# Designing a minibinder for a bacterial protein kinase domain-containing protein

The target is a bacterial protein kinase domain-containing protein.

Target sequence: MRTIEALNRGNWANPDVLLVECSDGRRVVVKDYKPRSALVRWTYGRFITRREARAYRLLEGSPAVPTLLGEVDALALVIEYRPGTRMSRDLAGKLPATFMGELRNAVSSMHARGVIHLDLRHRSNVLADASGHPVLIDFASAVFFKPSGIWFRWLGPSLAKVDWGAVRKWEVRVAPATAKPGSSS

Starting binder sequence: MTREEMREKIELLIEILAEFVEYIPAFKPYYDEFVRAFRAGDEEKTREALRKAREFALGYEGGEEAEAVANFKTILMLIEKVGERMAEN

In silico complex, binder last:
Amino acid sequence: MRTIEALNRGNWANPDVLLVECSDGRRVVVKDYKPRSALVRWTYGRFITRREARAYRLLEGSPAVPTLLGEVDALALVIEYRPGTRMSRDLAGKLPATFMGELRNAVSSMHARGVIHLDLRHRSNVLADASGHPVLIDFASAVFFKPSGIWFRWLGPSLAKVDWGAVRKWEVRVAPATAKPGSSS
Amino acid sequence: MTREEMREKIELLIEILAEFVEYIPAFKPYYDEFVRAFRAGDEEKTREALRKAREFALGYEGGEEAEAVANFKTILMLIEKVGERMAEN
């Protein structure tokens, strides 16, 4: 197994995110807290790793969500590599007409499974794959609710607004035909 | 994200956290210190307040409230992450 590329450099509170080629030629994403100080590893790393893995497991089968391939240890996850382009204004006019509908469906399905992402405004966390389908990544900030729970009824709508605000931001930036009536600019 | 967009996100998360601290009052002193420092624009005190809140939350046993406590911890960590993104810009 060898590292091809660092997709994101870790800092004090974040993991290294590495693109890795397996011995059989497959490419995977490894999120690894092990290079951190011991304090970060055992306070943040275990907590975040468990919660991110839970998000991937709850969302298994969603076409927009990479498959969790393994939990190397308490501090590292192996995730399906989904090649794609990060969200940016450069995608305006280049995505299929179905892209935003699929993104909304992915977010709605995620919420129905009790997962709220909270970090979808960050361009690195929503990708457009080569076929023009959305991919959601990086569930380290996700929060969870039981669908029948009092917490979901109380706080779920407010938290869900964070994700829906992000979706609206991306619609304005990449699907300008739906931005406003009479847009001249 | 622009620096202003990041501040707006943190303000939204602050409003959500207010609901958590009403339910779990032990977090209120940490929440209040953080919000006060953040809205005063004091980056040093904000970082210190977030660190204190995170350390308290990581040691807090939730019992029947365990899921709510875990969600609260996660939102604090997201605020720290957004704050780091702001500092990098």
């Amino acid at each position: 197994m060898r590292t091809i590329e660092a997709l994101n450099r870790g800092n004090w509170a974040n993991p290294d995110v590495l693109l890795v080629e397996c011995s059989d030629g497959r490419r995977v994403v490894v999120k690894d807290y092990k290079p951190r100080s011991a304090l970060v590893r055992w306070t943040y790393g275990r907590f975040i790793t468990r919660r991110e893995a839970r998000a991937y497991r709850l969302l298994e089968g969603s076409p927009a969500v990479p498959t969790l391939l393994g939990e190397v240890d308490a501090l590292a996850l192996v995730i399906e590599y989904r090649p794609g382009t990060r969200m940016s204004r450069d995608l305006a006019g280049k995505l299929p007409a179905t892209f935003m509908g699929e993104l909304r469906n992915a977010v709605s399905s995620m919420h129905a499974r009790g997962v709220i992402h909270l970090d979808l405004r960050h361009r690195s966390n929503v990708l457009a794959d080569a076929s023009g389908h959305p991919v959601l990544i990086d569930f380290a900030s996700a929060v969870f609710f039981k669908p029948s729970g009092i917490w979901f009824r109380w706080l779920g709508p407010s938290l869900a607004k964070v994700d829906w605000g992000a979706v609206r931001k991306w619609e304005v930036r990449v699907a300008p035909a739906t931005a406003k009536p009479g847009s001249s600019s | 994200m622009t620096r202003e967009e990041m501040r707006e996100k943190i303000e939204l998360l602050i409003e959500i956290l207010a609901e958590f601290v009403e339910y779990i009052p032990a977090f209120k002193p940490y929440y209040d210190e953080f919000v006060r420092a953040f809205r005063a624009g004091d980056e040093e005190k904000t970082r210190e307040a977030l660190r204190k809140a995170r350390e308290f939350a990581l040691g807090y046993e939730g019992g029947e409230e365990a899921e709510a406590v875990a969600n609260f911890k996660t939102i604090l960590m997201l605020i720290e992450k957004v704050g780091e993104r702001m500092a990098e810009n």

All structures and outcomes here are computed predictions, untested by experiment.

Trial 1. Problem: The template, our best design so far, is initially the starting binder. Its Glu19 touches target Leu155, while its Arg85 pairs with target Asp119 and touches His122. Indicate whether E19L with R85P raises, lowers, or preserves predicted binding. Solution: Lowers it sharply. Leu19 keeps the Leu155 contact, but Pro85 has no stable partner, and binder Lys81 loses its hydrogen bond to target Ser141. Proline may distort helix 4, though neither mutation is tested alone.

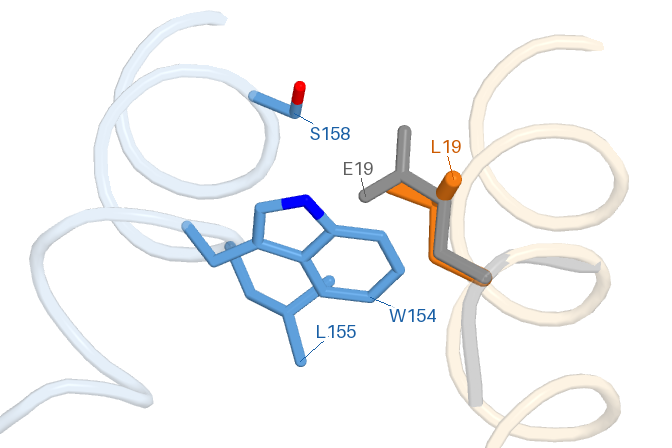
E19L near target Trp154, Leu155 and Ser158, with the old side chain gray, the new one orange and target residues blue. Dashes in these pictures mark polar contacts in a single prediction; only those that persist from model to model count as bonds in the text.

Trial 2. Problem: Binder Ile16 rests against target Ser158 and Leu159, and binder Glu80 hydrogen-bonds to target Tyr44. Is the I16Y/E80D variant a weaker or stronger partner? Solution: Weaker, the prediction suggests. Tyr16 meets target Leu155 and Leu159, and Asp80 bonds to target Trp12 instead. The bulkier ring or the shorter acid may fit less comfortably.

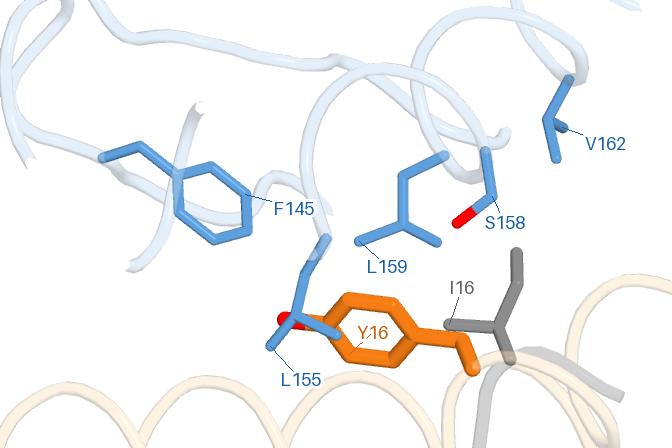
I16Y near target Leu155, Ser158 and Leu159.

Trial 3. Problem: On binder helix 1, Lys9 bonds to the backbone of target Leu118 and pairs with Asp119, while binder Leu12 touches target Val162. Is K9L with L12Q predicted to improve on the template? Solution: Yes, an improvement, and both mutations carry forward. Leu9 only grazes target Arg121 and Val162, and Gln12 still touches Val162. These contacts do not explain the gain.

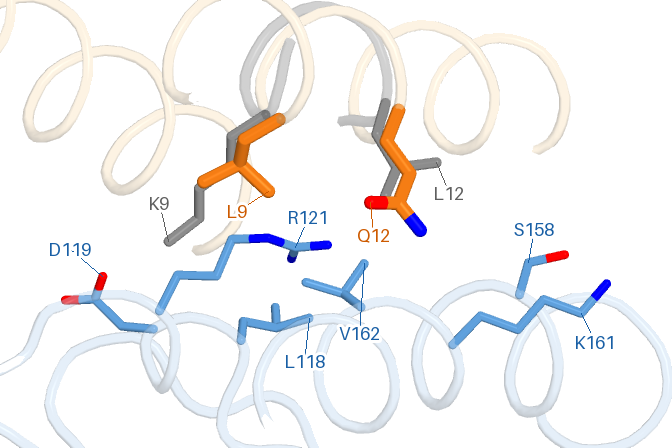
K9L and L12Q near target Leu118, Asp119, Arg121 and Val162.

Trial 4. Problem: Glu67, on binder helix 4, forms a salt bridge with target Arg54. Is the E67T variant a poorer binder than the template? Solution: Yes, it is predicted to be far poorer. Thr67 merely brushes target Phe144. A short, neutral side chain probably cannot replace an acid facing arginine.

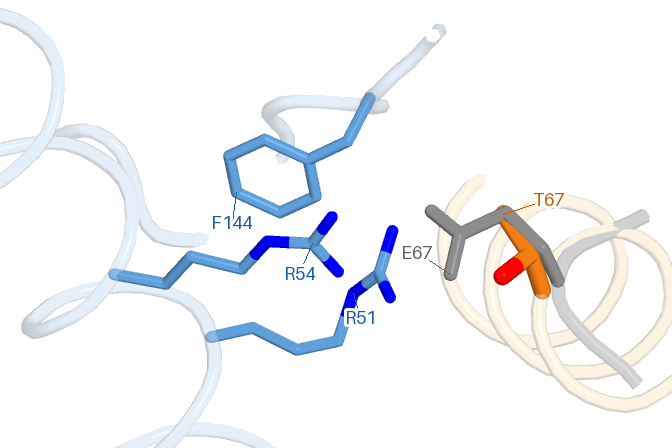
E67T near target Arg51, Arg54 and Phe144.

Trial 5. Problem: Binder Ala70 sits against target Phe47. Binder Asn71 touches target Val143 and hydrogen-bonds to Arg51 and the Phe144 backbone. Does A70E with N71G affect binding? Solution: It seems to: predicted binding weakens greatly, and the binder cannot be placed reliably. Glutamate may crowd Phe47, while glycine gives up the side-chain bonds and may loosen the helix.

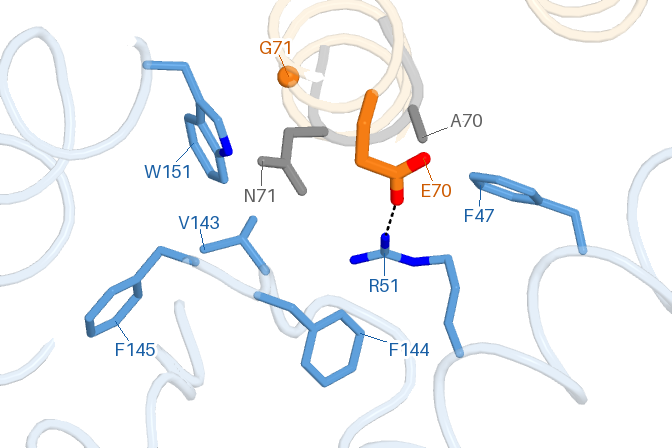
A70E and N71G near target Phe47, Arg51, Val143 and Phe144.

Trial 6. Problem: Binder Ala70 presents just a methyl group to target Phe47. Does A70V raise, lower, or preserve predicted binding? Solution: Lowers it drastically, leaving no trustworthy bound arrangement. The space beside Phe47 is probably too tight for a larger side chain.

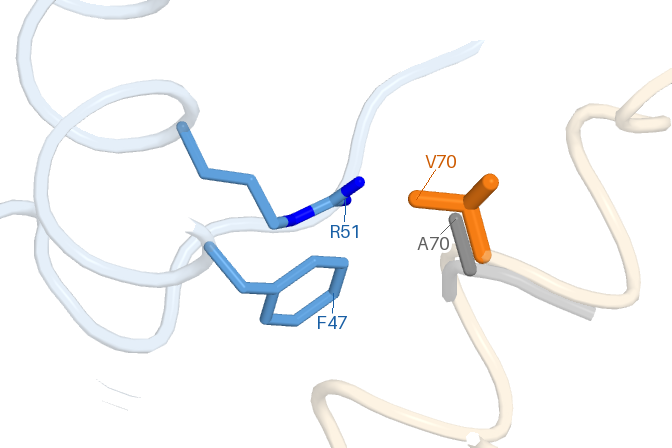
A70V near target Phe47 and Arg51.

Trial 7. Problem: Lys73, on binder helix 4, also lies against target Phe47. Is the K73F variant a weaker or stronger partner? Solution: Stronger, as modelled, and it becomes the template. Phe73 contacts both Tyr44 and Phe47 of the target. A ring likely suits this aromatic patch better than a flexible, charged chain.

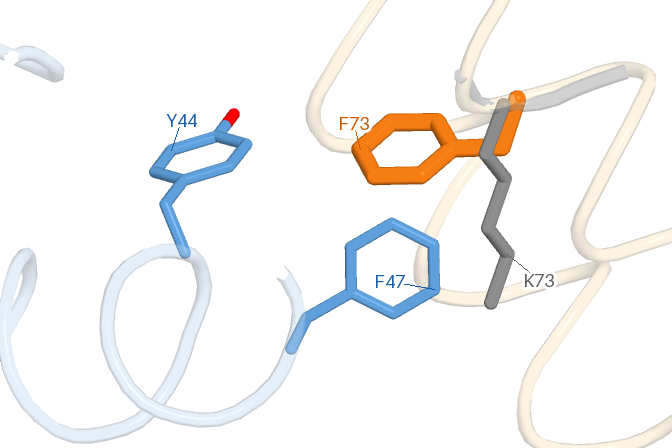
K73F near target Tyr44 and Phe47.

Trial 8. Problem: Arg47, on binder helix 3, leans on target Trp12. Is R47K predicted to improve on the template? Solution: No, it is roughly equal, so the template stays. Lys47 makes no lasting target contact, suggesting that touching Trp12 from here contributes little.

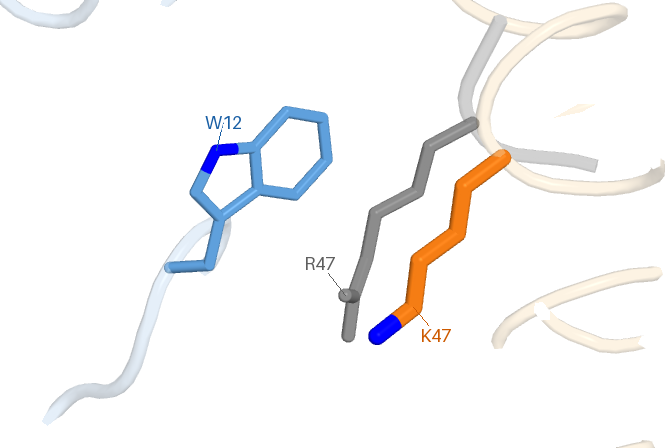
R47K near target Trp12.

Trial 9. Problem: Binder Ile16 touches target Ser158 and Leu159, and binder Ala68 touches target Trp151. Is the I16Y/A68S variant a poorer binder than the template? Solution: Yes, poorer by prediction. Tyr16 adds a hydrogen bond to the Ser158 backbone and reaches target Val162, while Ser68 bonds to Trp151. However, binder Leu9 and Gln12 lose contact with target Arg121 and Val162, respectively. Both variants containing Tyr16 fare worse, hinting that its bulk disturbs helix 1, although neither isolates it.

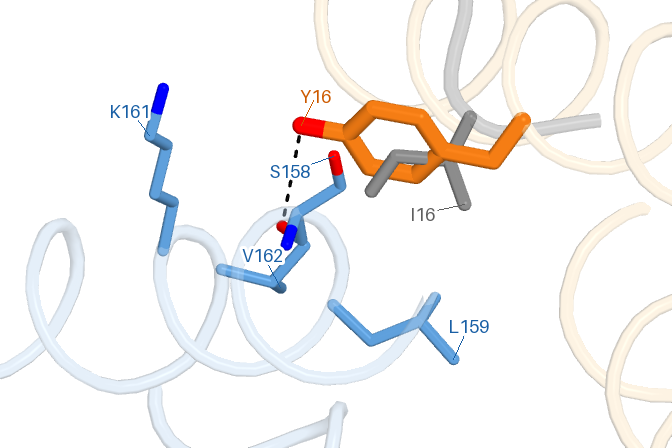
I16Y near target Ser158, Leu159 and Val162.

Trial 10. Problem: Binder Tyr23 lies against target Trp151, Trp154 and Leu155, and binder Ala68 also meets Trp151. Does Y23K with A68V affect binding? Solution: It seems to: predicted binding improves, and both mutations join the template. Lys23 touches both tryptophans, and Val68 touches Trp151. Lysine's positive charge may favor the aromatic faces, and valine may fill space better, but their contributions cannot be separated.

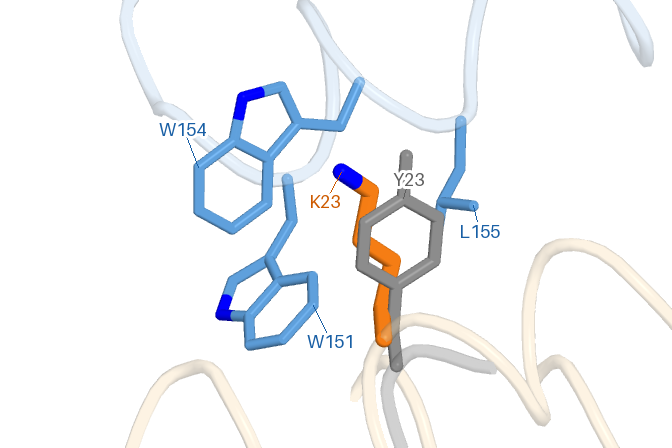
Y23K near target Trp151, Trp154 and Leu155.

Trial 11. Problem: Binder Glu5 pairs with target Arg173, while binder Arg85 pairs with target Asp119 and touches His122. Indicate whether E5Y with R85K raises, lowers, or preserves predicted binding. Solution: Preserves it, and the template stands. Tyr5 touches target Lys169 and hydrogen-bonds to Arg173, while Lys85 only skims His122. Either the two salt bridges matter little or the new contacts compensate.

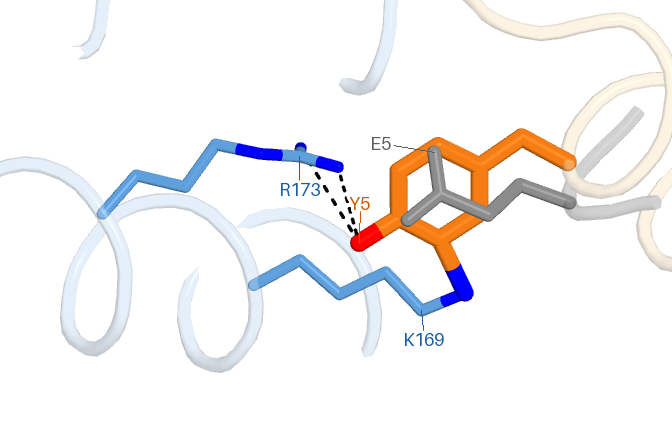
E5Y near target Lys169 and Arg173.

Trial 12. Problem: The binder's own Arg54, on helix 3, hydrogen-bonds to target Thr43 and touches Tyr44. Is the R54I variant a weaker or stronger partner? Solution: Apparently neither, by prediction, so it is not kept. Ile54 nestles against target Thr43, Tyr44 and Phe47, while binder Met77 loses touch with Phe47. The new nonpolar contact may offset the losses.

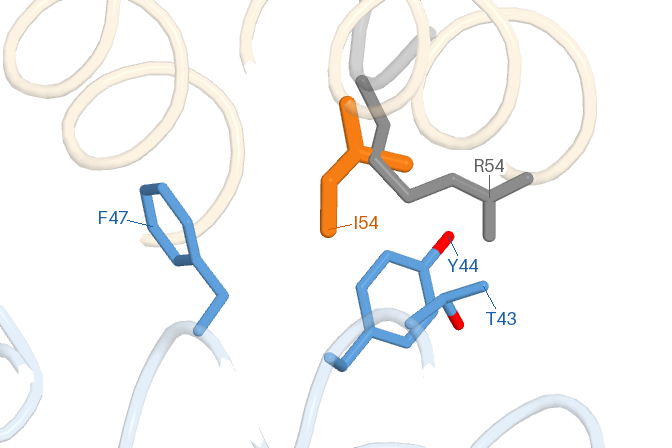
Binder R54I near target Thr43, Tyr44 and Phe47.

Trial 13. Problem: Binder Arg85 still engages target Asp119 and His122. Is R85Y predicted to improve on the template? Solution: No, it is roughly equal and is set aside. Tyr85 finds no consistent partner, and binder Lys81 loses its bond to target Ser141. These contacts seem dispensable, so the setback in trial 1 more likely reflects proline itself or E19L.

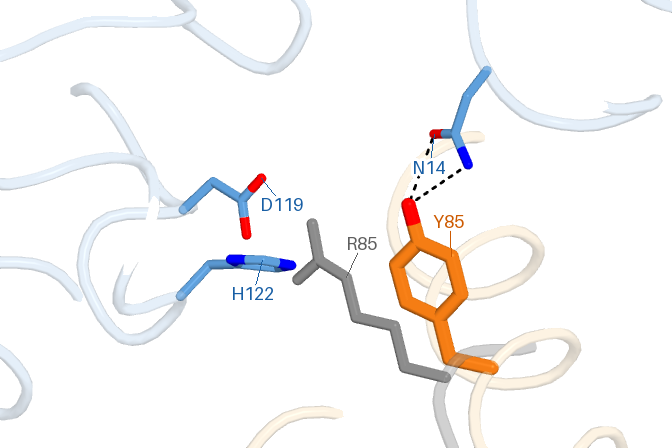
R85Y near target Asn14, Asp119 and His122.

Trial 14. Problem: Binder Asn71 touches target Val143 and bonds to Arg51 and the Phe144 backbone. Is the N71V variant a poorer binder than the template? Solution: Yes, it is computed to be poorer. Val71 touches target Val143 and Phe145, but its side chain cannot hydrogen-bond, and binder Glu67 loses a salt bridge to target Arg51. This site likely needs the amide, which both donates and accepts hydrogen bonds.

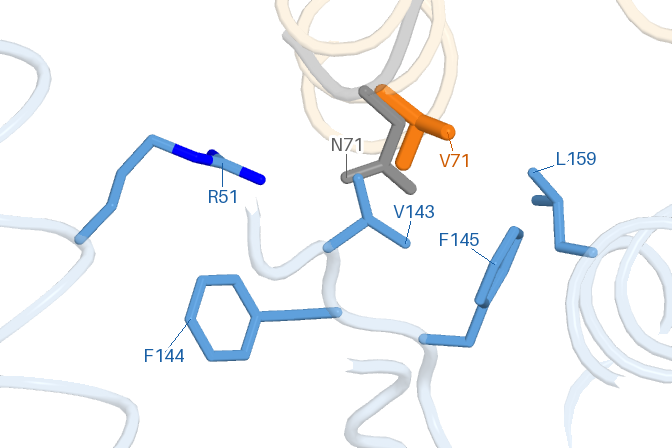
N71V near target Arg51, Val143, Phe144 and Phe145.

Trial 15. Problem: Ile24, in a binder loop, touches target Trp151. In this template, binder Glu67 pairs with target Arg51 and Arg54 and touches Phe144. Does I24K with E67Q affect binding? Solution: It seems to: modelled binding weakens greatly. Neither new residue holds a target contact. Glutamine has glutamate's size without its charge, so lost attraction is a plausible cause, as in trial 4, though I24K may contribute.

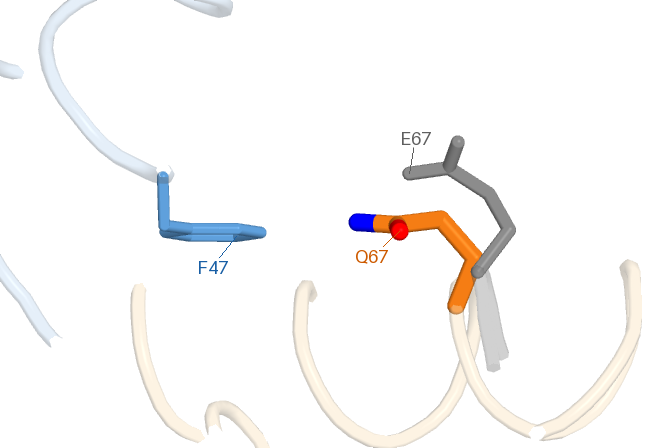
E67Q with target Phe47, the old binder overlaid on the new pose.

Trial 16. Problem: Binder Met1 touches target Arg121, and binder Glu64, on helix 4, touches target Lys146 and Trp151. Does M1L with E64Q raise, lower, or preserve predicted binding? Solution: Preserves it, and neither mutation is kept. Leu1 reaches target Arg121 and Lys169, while Gln64 has no persistent contact. Both positions may be peripheral, or their effects may cancel.

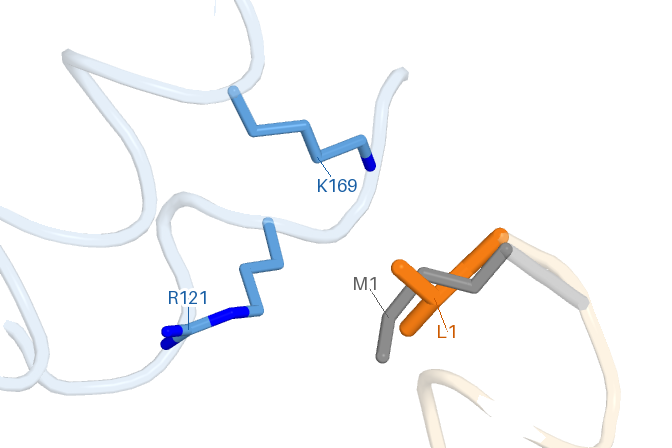
M1L near target Arg121 and Lys169.

Trial 17. Problem: Binder Asn71 engages target Arg51, Val143 and Phe144, and binder Phe73 rests on target Tyr44 and Phe47. Is the N71R/F73I variant a weaker or stronger partner? Solution: Far weaker, according to the prediction, with no dependable placement on the target. Arg71 may repel target Arg51, and isoleucine gives up the aromatic ring. Either could be responsible.

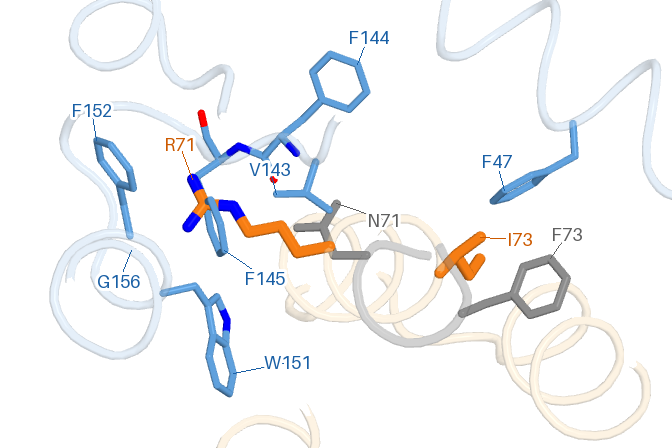
N71R and F73I overlaid on the earlier design's pose, near target Phe47, Val143 and Phe144.

Trial 18. Problem: Binder Arg54 contacts target Thr43 and Tyr44, while binder Glu67 engages target Arg51, Arg54 and Phe144. Is R54L with E67W predicted to improve on the template? Solution: No, it is a large step backward, and the bound arrangement becomes uncertain. Since binder position 54 tolerates isoleucine, replacing the acid with bulky tryptophan is the likelier cause.

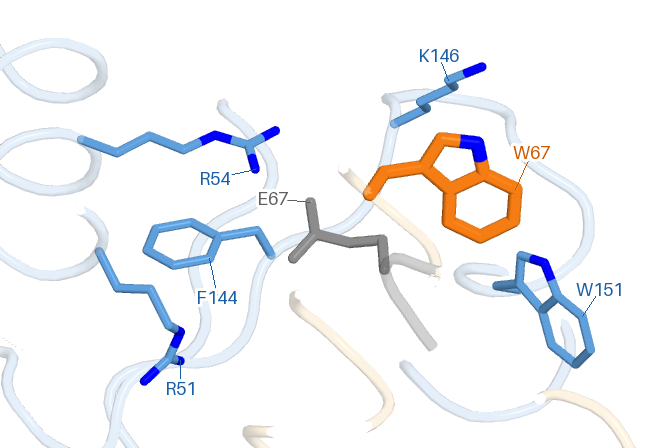
E67W near target Arg51, Arg54 and Phe144.

The best design carries K9L, L12Q, Y23K, A68V and K73F. It is predicted to bind far better than the starting binder, with a confidently modelled interface.

Final sequence: MTREEMRELIEQLIEILAEFVEKIPAFKPYYDEFVRAFRAGDEEKTREALRKAREFALGYEGGEEAEVVANFFTILMLIEKVGERMAEN

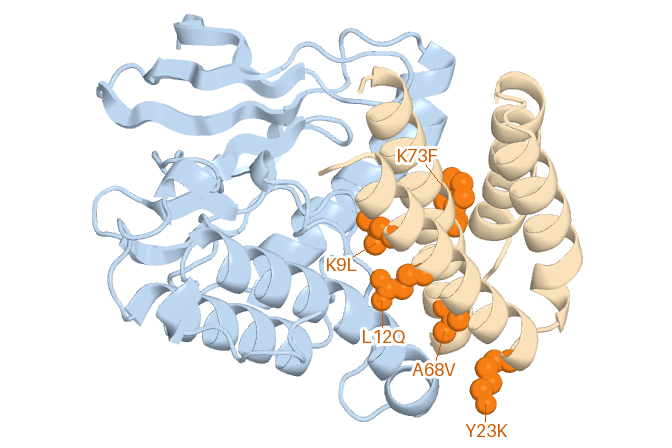
The final complex, with the target pale blue, the binder pale orange and side chains that differ from the start as orange spheres.

The predictions favor a binder anchored by helix 4. They call for glutamate at 67 facing target Arg51 and Arg54, a small alanine at 70 against target Phe47, asparagine at 71 bonding to target Arg51 and the Phe144 backbone, and phenylalanine at 73 on target Tyr44 and Phe47. They also favor binder Lys23 with Val68 around target Trp151, and binder Leu9 with Gln12, though each is supported only as a pair.

Binder positions 1, 5, 47, 54, 64 and 85 tolerate some change. The predictions argue against neutralizing position 67, enlarging 70 or removing the amide at 71, and less conclusively against tyrosine at 16 and proline at 85.